The target is a DUF6434 domain-containing protein from Hyphomicrobiales.

Target sequence (residues cited without a prefix): MNAFDWHADPISWATPITKSYRNTQNVRRYFTRECGDTFRFDRSFMAWLKDGREKTMRDAADEWIRRQAEKRKA

Starting antibody Fv (heavy chain H: and light chain L:, each numbered sequentially): VH: QVQLQQSGAELMKPGASVKISCKATGYTFTRDFMEWVKQRPGHGLEWIGEINPYSGKANYNEKFKGKATFTADTSSNTAYMQLSSLTSEDSAVYYCARLDSYEPGGKFYWGQGTSVTVSS VL: DIKMTQSPSSMYASLGERVTITCKASQDIVIFLSWFQQKPGKSPKTLIYRTSNLADGVPSRFSGSGSGQDYSLTISSLEYEDMGIYYCLQTFSKPWTFGSGTKLEIK

In silico complex, binder last:
Amino acid sequence: MNAFDWHADPISWATPITKSYRNTQNVRRYFTRECGDTFRFDRSFMAWLKDGREKTMRDAADEWIRRQAEKRKA
Amino acid sequence: QVQLQQSGAELMKPGASVKISCKATGYTFTRDFMEWVKQRPGHGLEWIGEINPYSGKANYNEKFKGKATFTADTSSNTAYMQLSSLTSEDSAVYYCARLDSYEPGGKFYWGQGTSVTVSS
Amino acid sequence: DIKMTQSPSSMYASLGERVTITCKASQDIVIFLSWFQQKPGKSPKTLIYRTSNLADGVPSRFSGSGSGQDYSLTISSLEYEDMGIYYCLQTFSKPWTFGSGTKLEIK
Repeated sequence: MNAFDWHADPISWATPITKSYRNTQNVRRYFTRECGDTFRFDRSFMAWLKDGREKTMRDAADEWIRRQAEKRKA
Repeated sequence: QVQLQQSGAELMKPGASVKISCKATGYTFTRDFMEWVKQRPGHGLEWIGEINPYSGKANYNEKFKGKATFTADTSSNTAYMQLSSLTSEDSAVYYCARLDSYEPGGKFYWGQGTSVTVSS
Repeated sequence: DIKMTQSPSSMYASLGERVTITCKASQDIVIFLSWFQQKPGKSPKTLIYRTSNLADGVPSRFSGSGSGQDYSLTISSLEYEDMGIYYCLQTFSKPWTFGSGTKLEIK
């Protein structure tokens, strides 16, 4: 399997989050598209995203949205 | 242009198995999940599950576990759903669908449907 | 499973009328709701995803809104081509579940 280029390769829902993941402008554009302009690479979210458990970029976008919805309830 | 071309109608006997194909063109097959949906008259639409063509990993609606099995062949850009131990309850139109997440304002793309008829 | 209650089950409307179709989820689905249109003998066509995002190629007279458990699809000015059955789909929690559909007829 060729290494995914987080700087240049298209990111979609099916894209696995692997050990090569990096917070690039390409990744920021993906999250902004999926989550809106309020998306931030915050410390808590990034710790979850990089925790080594199997997940895709769809899982990551959905988790951010869930976290923002929970904050509004508090 | 994105197209999902499904295999043709199937007339099956109870107890048999059937494999429906969904050939994808016009996008990078491994970038989006492939969804499978069942439609029977009077029962609306039911989500059967999905497969990630990049990893080969599938997620199934519990109702269809043991009934449906998904595979994907990245060399032919074709997704497959196998239905086992067919009964009259499996008579339906089955769709594959790609939920495009790649571009803002993305268009969800549906196959044309595959009619499966199970008769004694 | 999350139950999607779609209303009305059928309706008649005139050309040019404003039409609203609703879906209520049995629990908070945040914004994870899509709308589809299906014409007789055809496969479904995606109209809206994530509550309010219009799918490419869908006329601007379609719009979606909602949050939490309550969601709406609105057609601002009904056209003949809008006849068909409309379905909502929640994608918040698996299994993903559809509403039962709304048959829209034009008189």

All structures here, and every gain, loss or tie in binding, come from computation rather than measurement.

## Round 1

H:Y54L + L:K94S replaces a tyrosine resting on Pro16 and a lysine near the like-charged Arg58. The pair is predicted to impair binding. No reliable pose emerges, so neither mutation can be singled out.

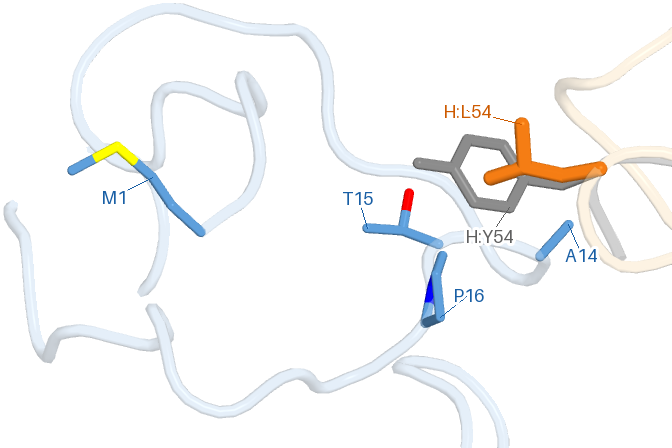
H:Y54L near Met1, Ala14, Thr15 and Pro16, with the old side chain gray, the new orange and the target blue. Throughout, dashed lines are the polar contacts of just the one model drawn; the text follows the consensus of the predictions, so the two can differ.

## Round 2

In H:D32E + H:Y54V + H:S101T, H:Asp32 grazes Ser12 and Ala14, H:Tyr54 covers Pro16, and H:Ser101 packs against Trp13, hydrogen-bonding to its backbone and to Arg33. The combination is predicted to impair binding. Its placement is uncertain, though the branched threonine may crowd the serine's site.

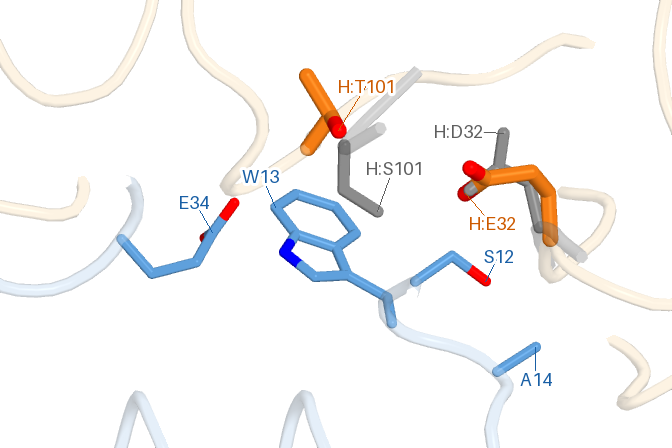
H:S101T + H:D32E overlaid on the template's pose, with Ser12, Trp13, Ala14 and Glu34.

## Round 3

H:L99Q + H:E103R alters a leucine against Trp13 and a glutamate with no stable partner. This is predicted to improve binding greatly and becomes the template. H:Gln99 still meets Trp13, while H:Arg103 only brushes Arg33. The contacts explain little, but removing an acid may suit a surface bearing Glu34 and Asp62.

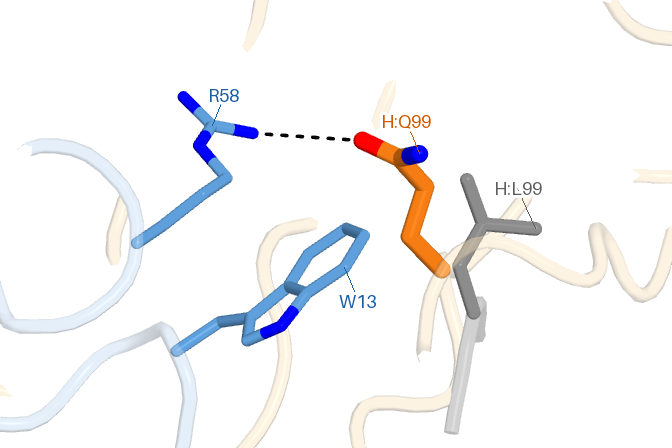
H:L99Q with Trp13 and Arg58.

## Round 4

H:R31D + H:D100S + H:K107A changes an arginine that packs on Ser12 and bonds through backbone to Ser12 and Ala14, plus two residues without lasting contacts. The set is predicted to improve binding and is carried forward. H:Asp31 keeps those interactions, and H:Ser100 grazes Trp13. H:Phe33 gains Thr56 and H:Tyr102 gains Arg33, suggesting that the loops settle differently.

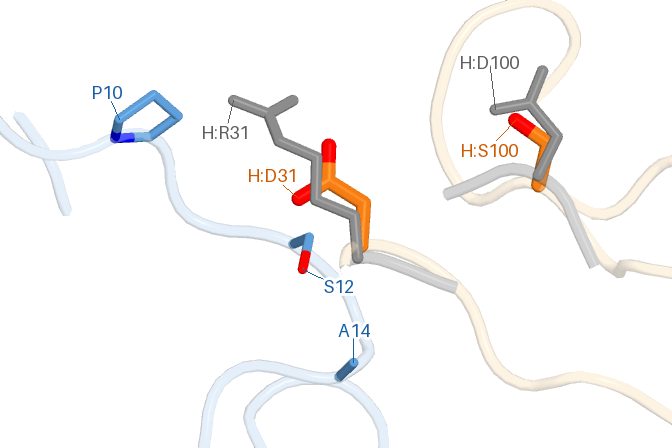
H:R31D + H:D100S with Pro10, Ser12 and Ala14.

## Round 5

H:S101D + L:V30L replaces residues lying against Trp13 and Ala69, respectively. The change is predicted to impair binding. H:Asp101 retains Trp13 but sits near Glu34, where like charges probably repel. L:Leu30 shifts to Arg66 and Glu70, L:Arg50 loses its Glu34 salt bridge, and L:Ile31 leaves Ile65.

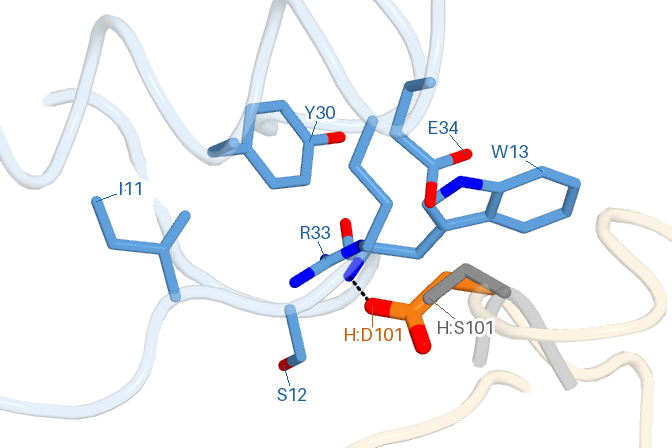
H:S101D among Ile11, Ser12, Trp13, Tyr30, Arg33 and Glu34.

## Round 6

In H:N52Y + H:S101V + H:G106Q, the asparagine packs on Ala14 and hydrogen-bonds to its backbone, the serine meets Trp13, and the glycine has no steady partner. Together they are predicted to impair binding severely. The complex cannot be modelled dependably; all three add bulk, which may not fit.

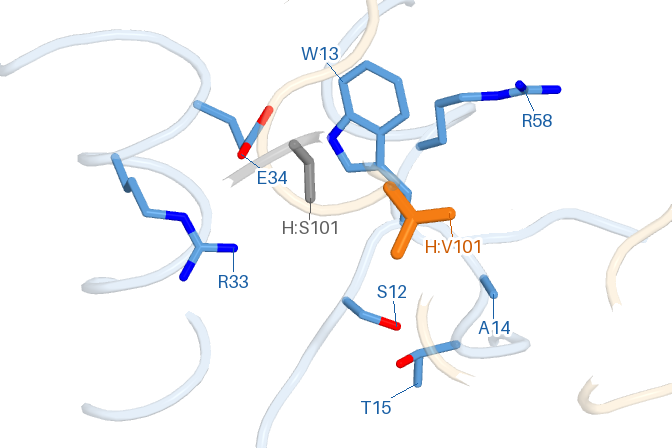
H:S101V overlaid on the template's pose, near Trp13, Arg33 and Glu34.

## Round 7

H:F33W + H:Y54H + H:S101G involves a phenylalanine spanning Trp13, Ala14, Thr56 and Arg58, a tyrosine on Ala14 and Pro16, and the serine on Trp13. The trio is predicted to impair binding sharply. H:Trp33 keeps all its partners, H:His54 keeps only Pro16, and H:Gly101 merely skims Trp13, Arg33 and Glu34. H:Tyr102 also leaves Arg33, so looser packing may be responsible.

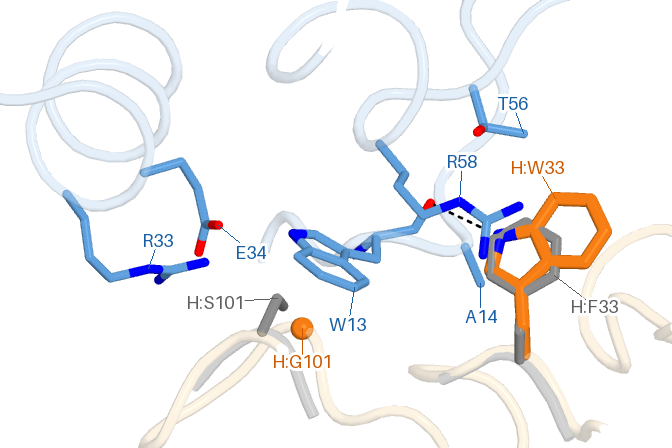
H:F33W + H:S101G with Trp13, Ala14, Arg33, Glu34, Thr56 and Arg58.

## Round 8

L:I31N puts a polar amide where isoleucine packs against Ile65. This single mutation is predicted to impair binding. L:Asn31 finds no partner and L:Arg50 loses both bonds to Glu34, although H:Arg103 now packs on Arg33 and L:Asp28 on Lys73. The branched hydrophobic side chain may help position its neighbors.

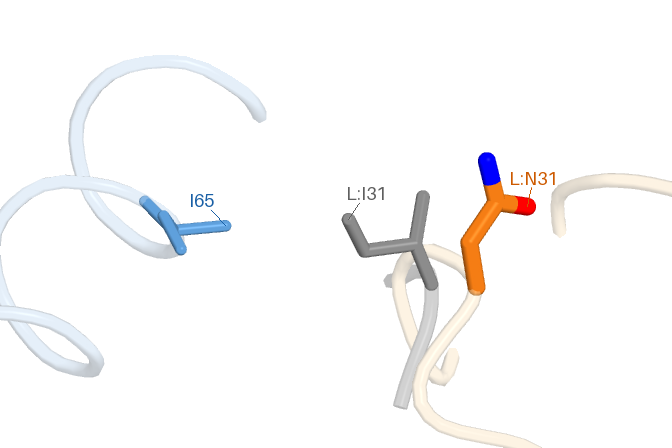
L:I31N with Ile65.

## Round 9

H:N52I + H:G106R replaces the asparagine bonded to the Ala14 backbone and a glycine without stable contacts. The pair is predicted to impair binding substantially. H:Ile52 packs on Ala14 but cannot form the hydrogen bond. H:Arg106 reaches Trp13 and forms salt bridges with Glu34 and Asp62, yet L:Ile31 loses Ile65 and L:Phe92 its bond to Arg66. The new bridges apparently cannot offset these losses.

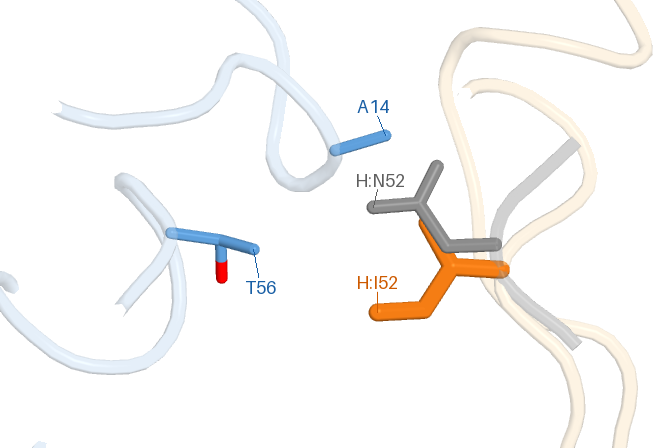
H:N52I with Ala14 and Thr56.

## Round 10

In H:T30D + H:D31L + L:I31L, H:Thr30 grazes Ser12 and Ala14, H:Asp31 bonds to both, and L:Ile31 meets Ile65. These mutations are predicted to impair binding strongly. H:Asp30 only brushes Ala14, H:Leu31 keeps Ser12 but loses the backbone pairing with Ala14, and L:Leu31 has no steady contact. Disruption on both chains may add up.

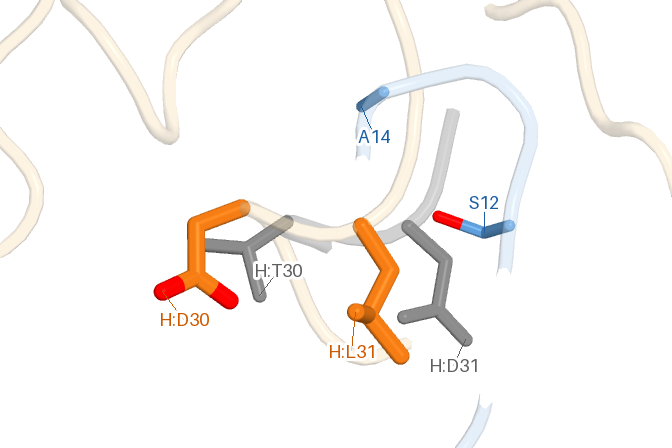
H:D31L + H:T30D with Ser12 and Ala14.

## Round 11

L:I31V + L:F92T + L:W96L shrinks side chains that pack on Ile65, Arg66 and Arg58, respectively. Predicted binding is essentially unchanged, and the template stays. L:Val31 grazes Ile65, L:Thr92 keeps the backbone hydrogen bond to Arg66, L:Leu96 loses Arg58, and H:Phe33 leaves Thr56. L:Val30 now packs on Arg66, perhaps compensating; the two aromatic rings appear dispensable here.

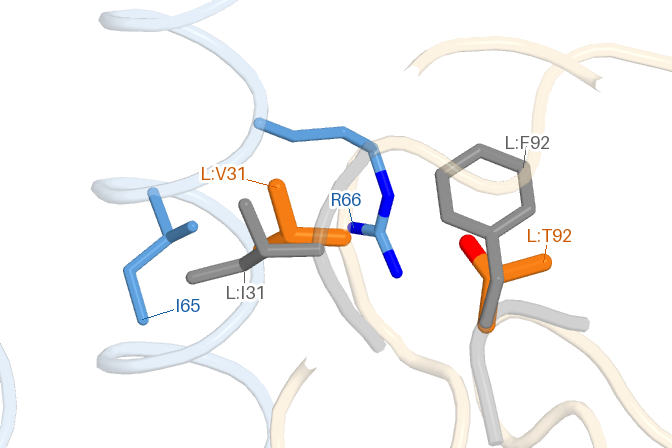
L:F92T + L:I31V with Ile65 and Arg66.

## Round 12

H:S101L + L:F32W + L:R50Q alters the serine on Trp13, a phenylalanine on Asp62 and Ile65, and an arginine bonded to Glu34. The combination is predicted to impair binding markedly. Without a trustworthy pose, crowding and the lost salt bridge remain only possible causes.

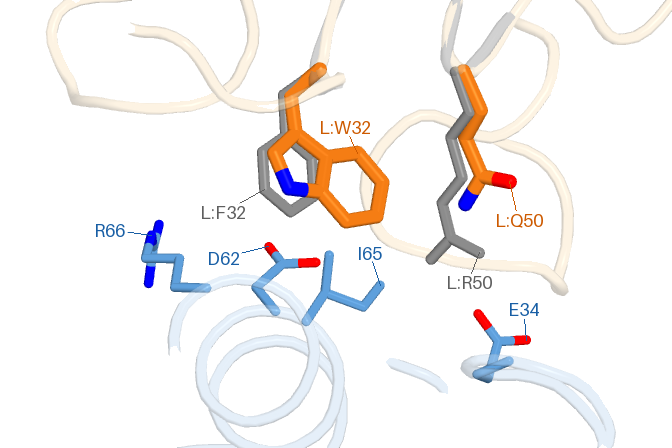
L:F32W + L:R50Q overlaid on the template's pose, with Glu34, Asp62, Ile65 and Arg66.

## Round 13

H:P104R replaces a CDR-H3 proline with no stable target contact. It is predicted to improve binding and joins the template. The arginine has no steady contact either, but H:Tyr102 now hydrogen-bonds to Glu34 and Asp62, and H:Asp31 pairs with the Trp13 backbone. Packing is lost between H:Phe33 and Trp13, H:Tyr102 and Arg33, and L:Ile31 and Ile65. Removing proline's constraint probably lets the loop reseat.

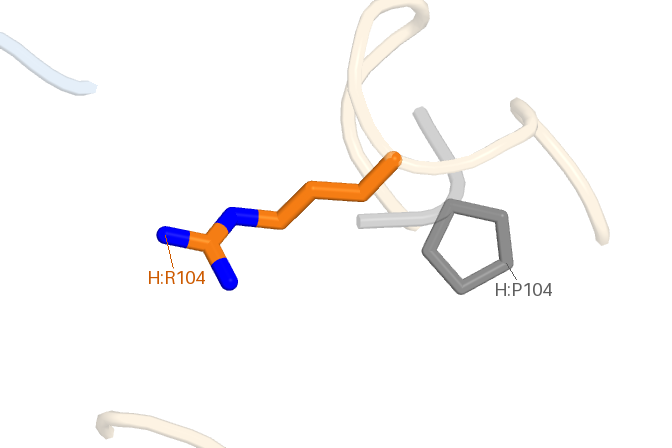
H:P104R, with no target residue near enough to draw.

## Round 14

H:F33V + H:S101G trims a ring lying on Thr56 and Arg58 and a serine that meets Trp13 and now hydrogen-bonds to Glu34. The pair is predicted to impair binding severely. H:Val33 just grazes Ala14, and H:Gly101 skims Trp13 and Glu34. H:Glu35 and H:Glu50 lose their Arg58 salt bridges, though H:Gln99 and L:Trp96 pick up that arginine, and H:Arg103 releases Glu34. The ring may hold Arg58 beside the acids.

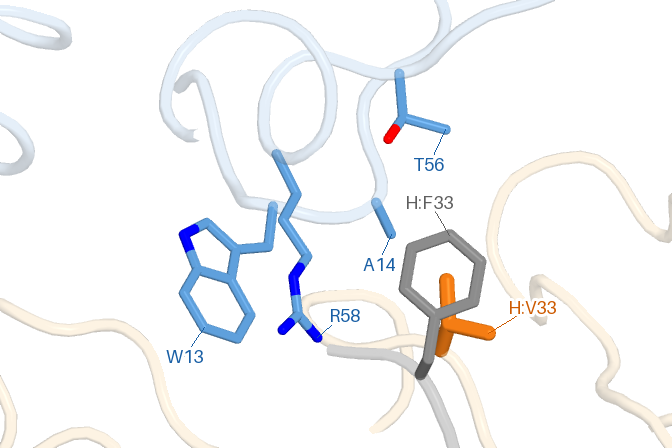
H:F33V with Trp13, Ala14, Thr56 and Arg58.

## Round 15

In H:Y102L + L:D28W, the tyrosine packs on Trp13, Asp62 and Ile65 and bonds to Glu34 and Asp62; the aspartate pairs with Lys73 near Glu70. The change is predicted to impair binding. H:Leu102 only brushes Arg33 and Glu34, while H:Ser101 and H:Arg103 lose their Glu34 bonds. L:Trp28 covers Ala69, Glu70 and Lys73, which seemingly cannot replace the lost polar network.

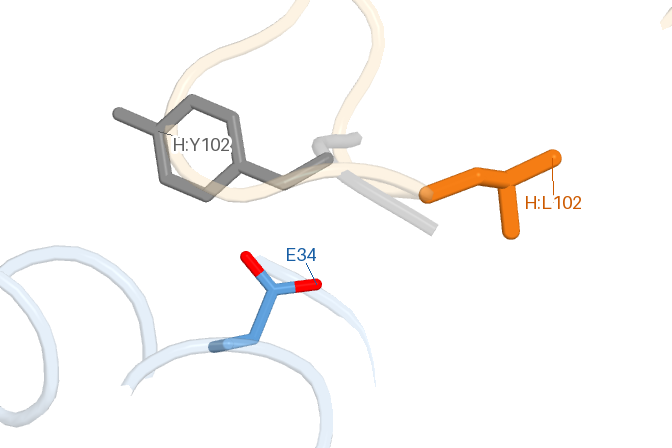
H:Y102L with Glu34, the previous binder overlaid on the new pose.

## Round 16

H:Y54N + H:S100T changes the tyrosine on Ala14 and Pro16 and a serine grazing Trp13. Predicted binding holds about level, so the template is kept. H:Asn54 retains only Ala14, and H:Thr100 grazes Trp13. The Pro16 contact thus seems optional, and earlier losses involving H:Tyr54 may stem from the accompanying mutations.

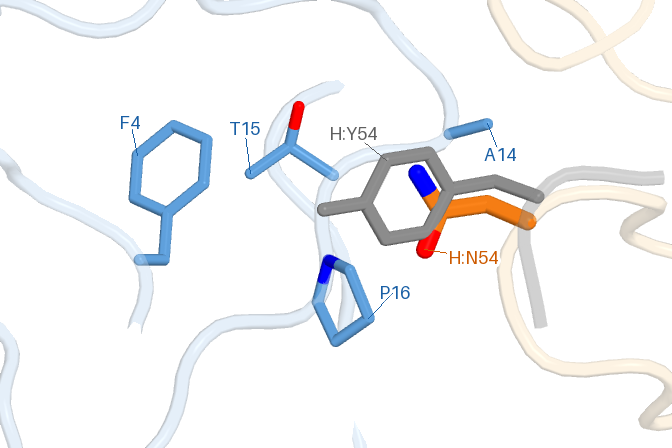
H:Y54N with Phe4, Ala14, Thr15 and Pro16.

## Round 17

H:K57Y + H:S101R replaces a lysine salt-bridged to Glu54 and the serine between Trp13 and Glu34. This is predicted to impair binding heavily. No convincing pose forms; arginine may be too large here, and tyrosine cannot supply lysine's charge.

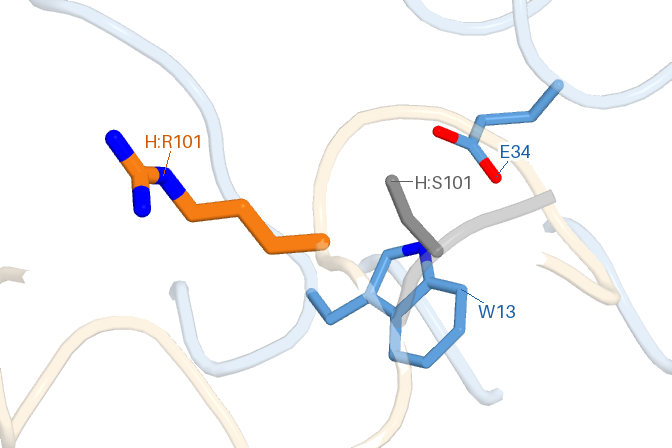
H:S101R with Trp13 and Glu34.

## Final design

The best design is the round 13 template, carrying H:R31D + H:L99Q + H:D100S + H:E103R + H:P104R + H:K107A. It is predicted to improve binding greatly over the start, with a confidently modelled interface.

Final sequence: VH: QVQLQQSGAELMKPGASVKISCKATGYTFTDDFMEWVKQRPGHGLEWIGEINPYSGKANYNEKFKGKATFTADTSSNTAYMQLSSLTSEDSAVYYCARQSSYRRGGAFYWGQGTSVTVSS VL: DIKMTQSPSSMYASLGERVTITCKASQDIVIFLSWFQQKPGKSPKTLIYRTSNLADGVPSRFSGSGSGQDYSLTISSLEYEDMGIYYCLQTFSKPWTFGSGTKLEIK

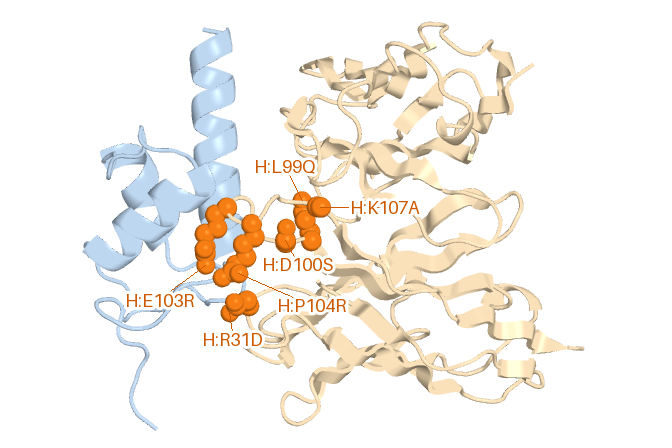
The final complex, with the target pale blue, the binder pale orange and the mutated side chains as orange spheres.

## What the predictions favor

Along the Ser12–Ala14 loop, the predictions favor backbone pairing from H:Asp31, an amide at H:Asn52 and packing on Trp13 from H:Gln99. Arg58 suits the ring of H:Phe33 alongside the acids H:Glu35 and H:Glu50, while H:Lys57 complements Glu54.

CDR-H3 does best with a small hydroxyl at H:Ser101, a tyrosine at H:102 reaching Trp13, Glu34, Asp62 and Ile65, and arginines at H:103 and H:104, which may act indirectly. On the light chain, L:Val30, L:Phe32 and L:Arg50 cover the Asp62–Arg66 helix face, L:Asp28 pairs with Lys73, and L:31 appears to prefer isoleucine or valine. H:54, L:92 and L:96 accept some smaller residues.

The models argue against asparagine at L:31, an acid beside Glu34, and shrinking H:Phe33 or H:Tyr102. Every variant replacing H:Ser101 or H:Asn52 is predicted to impair binding. Apart from L:I31N, these cautions rest on combined mutations, so individual effects remain inferred.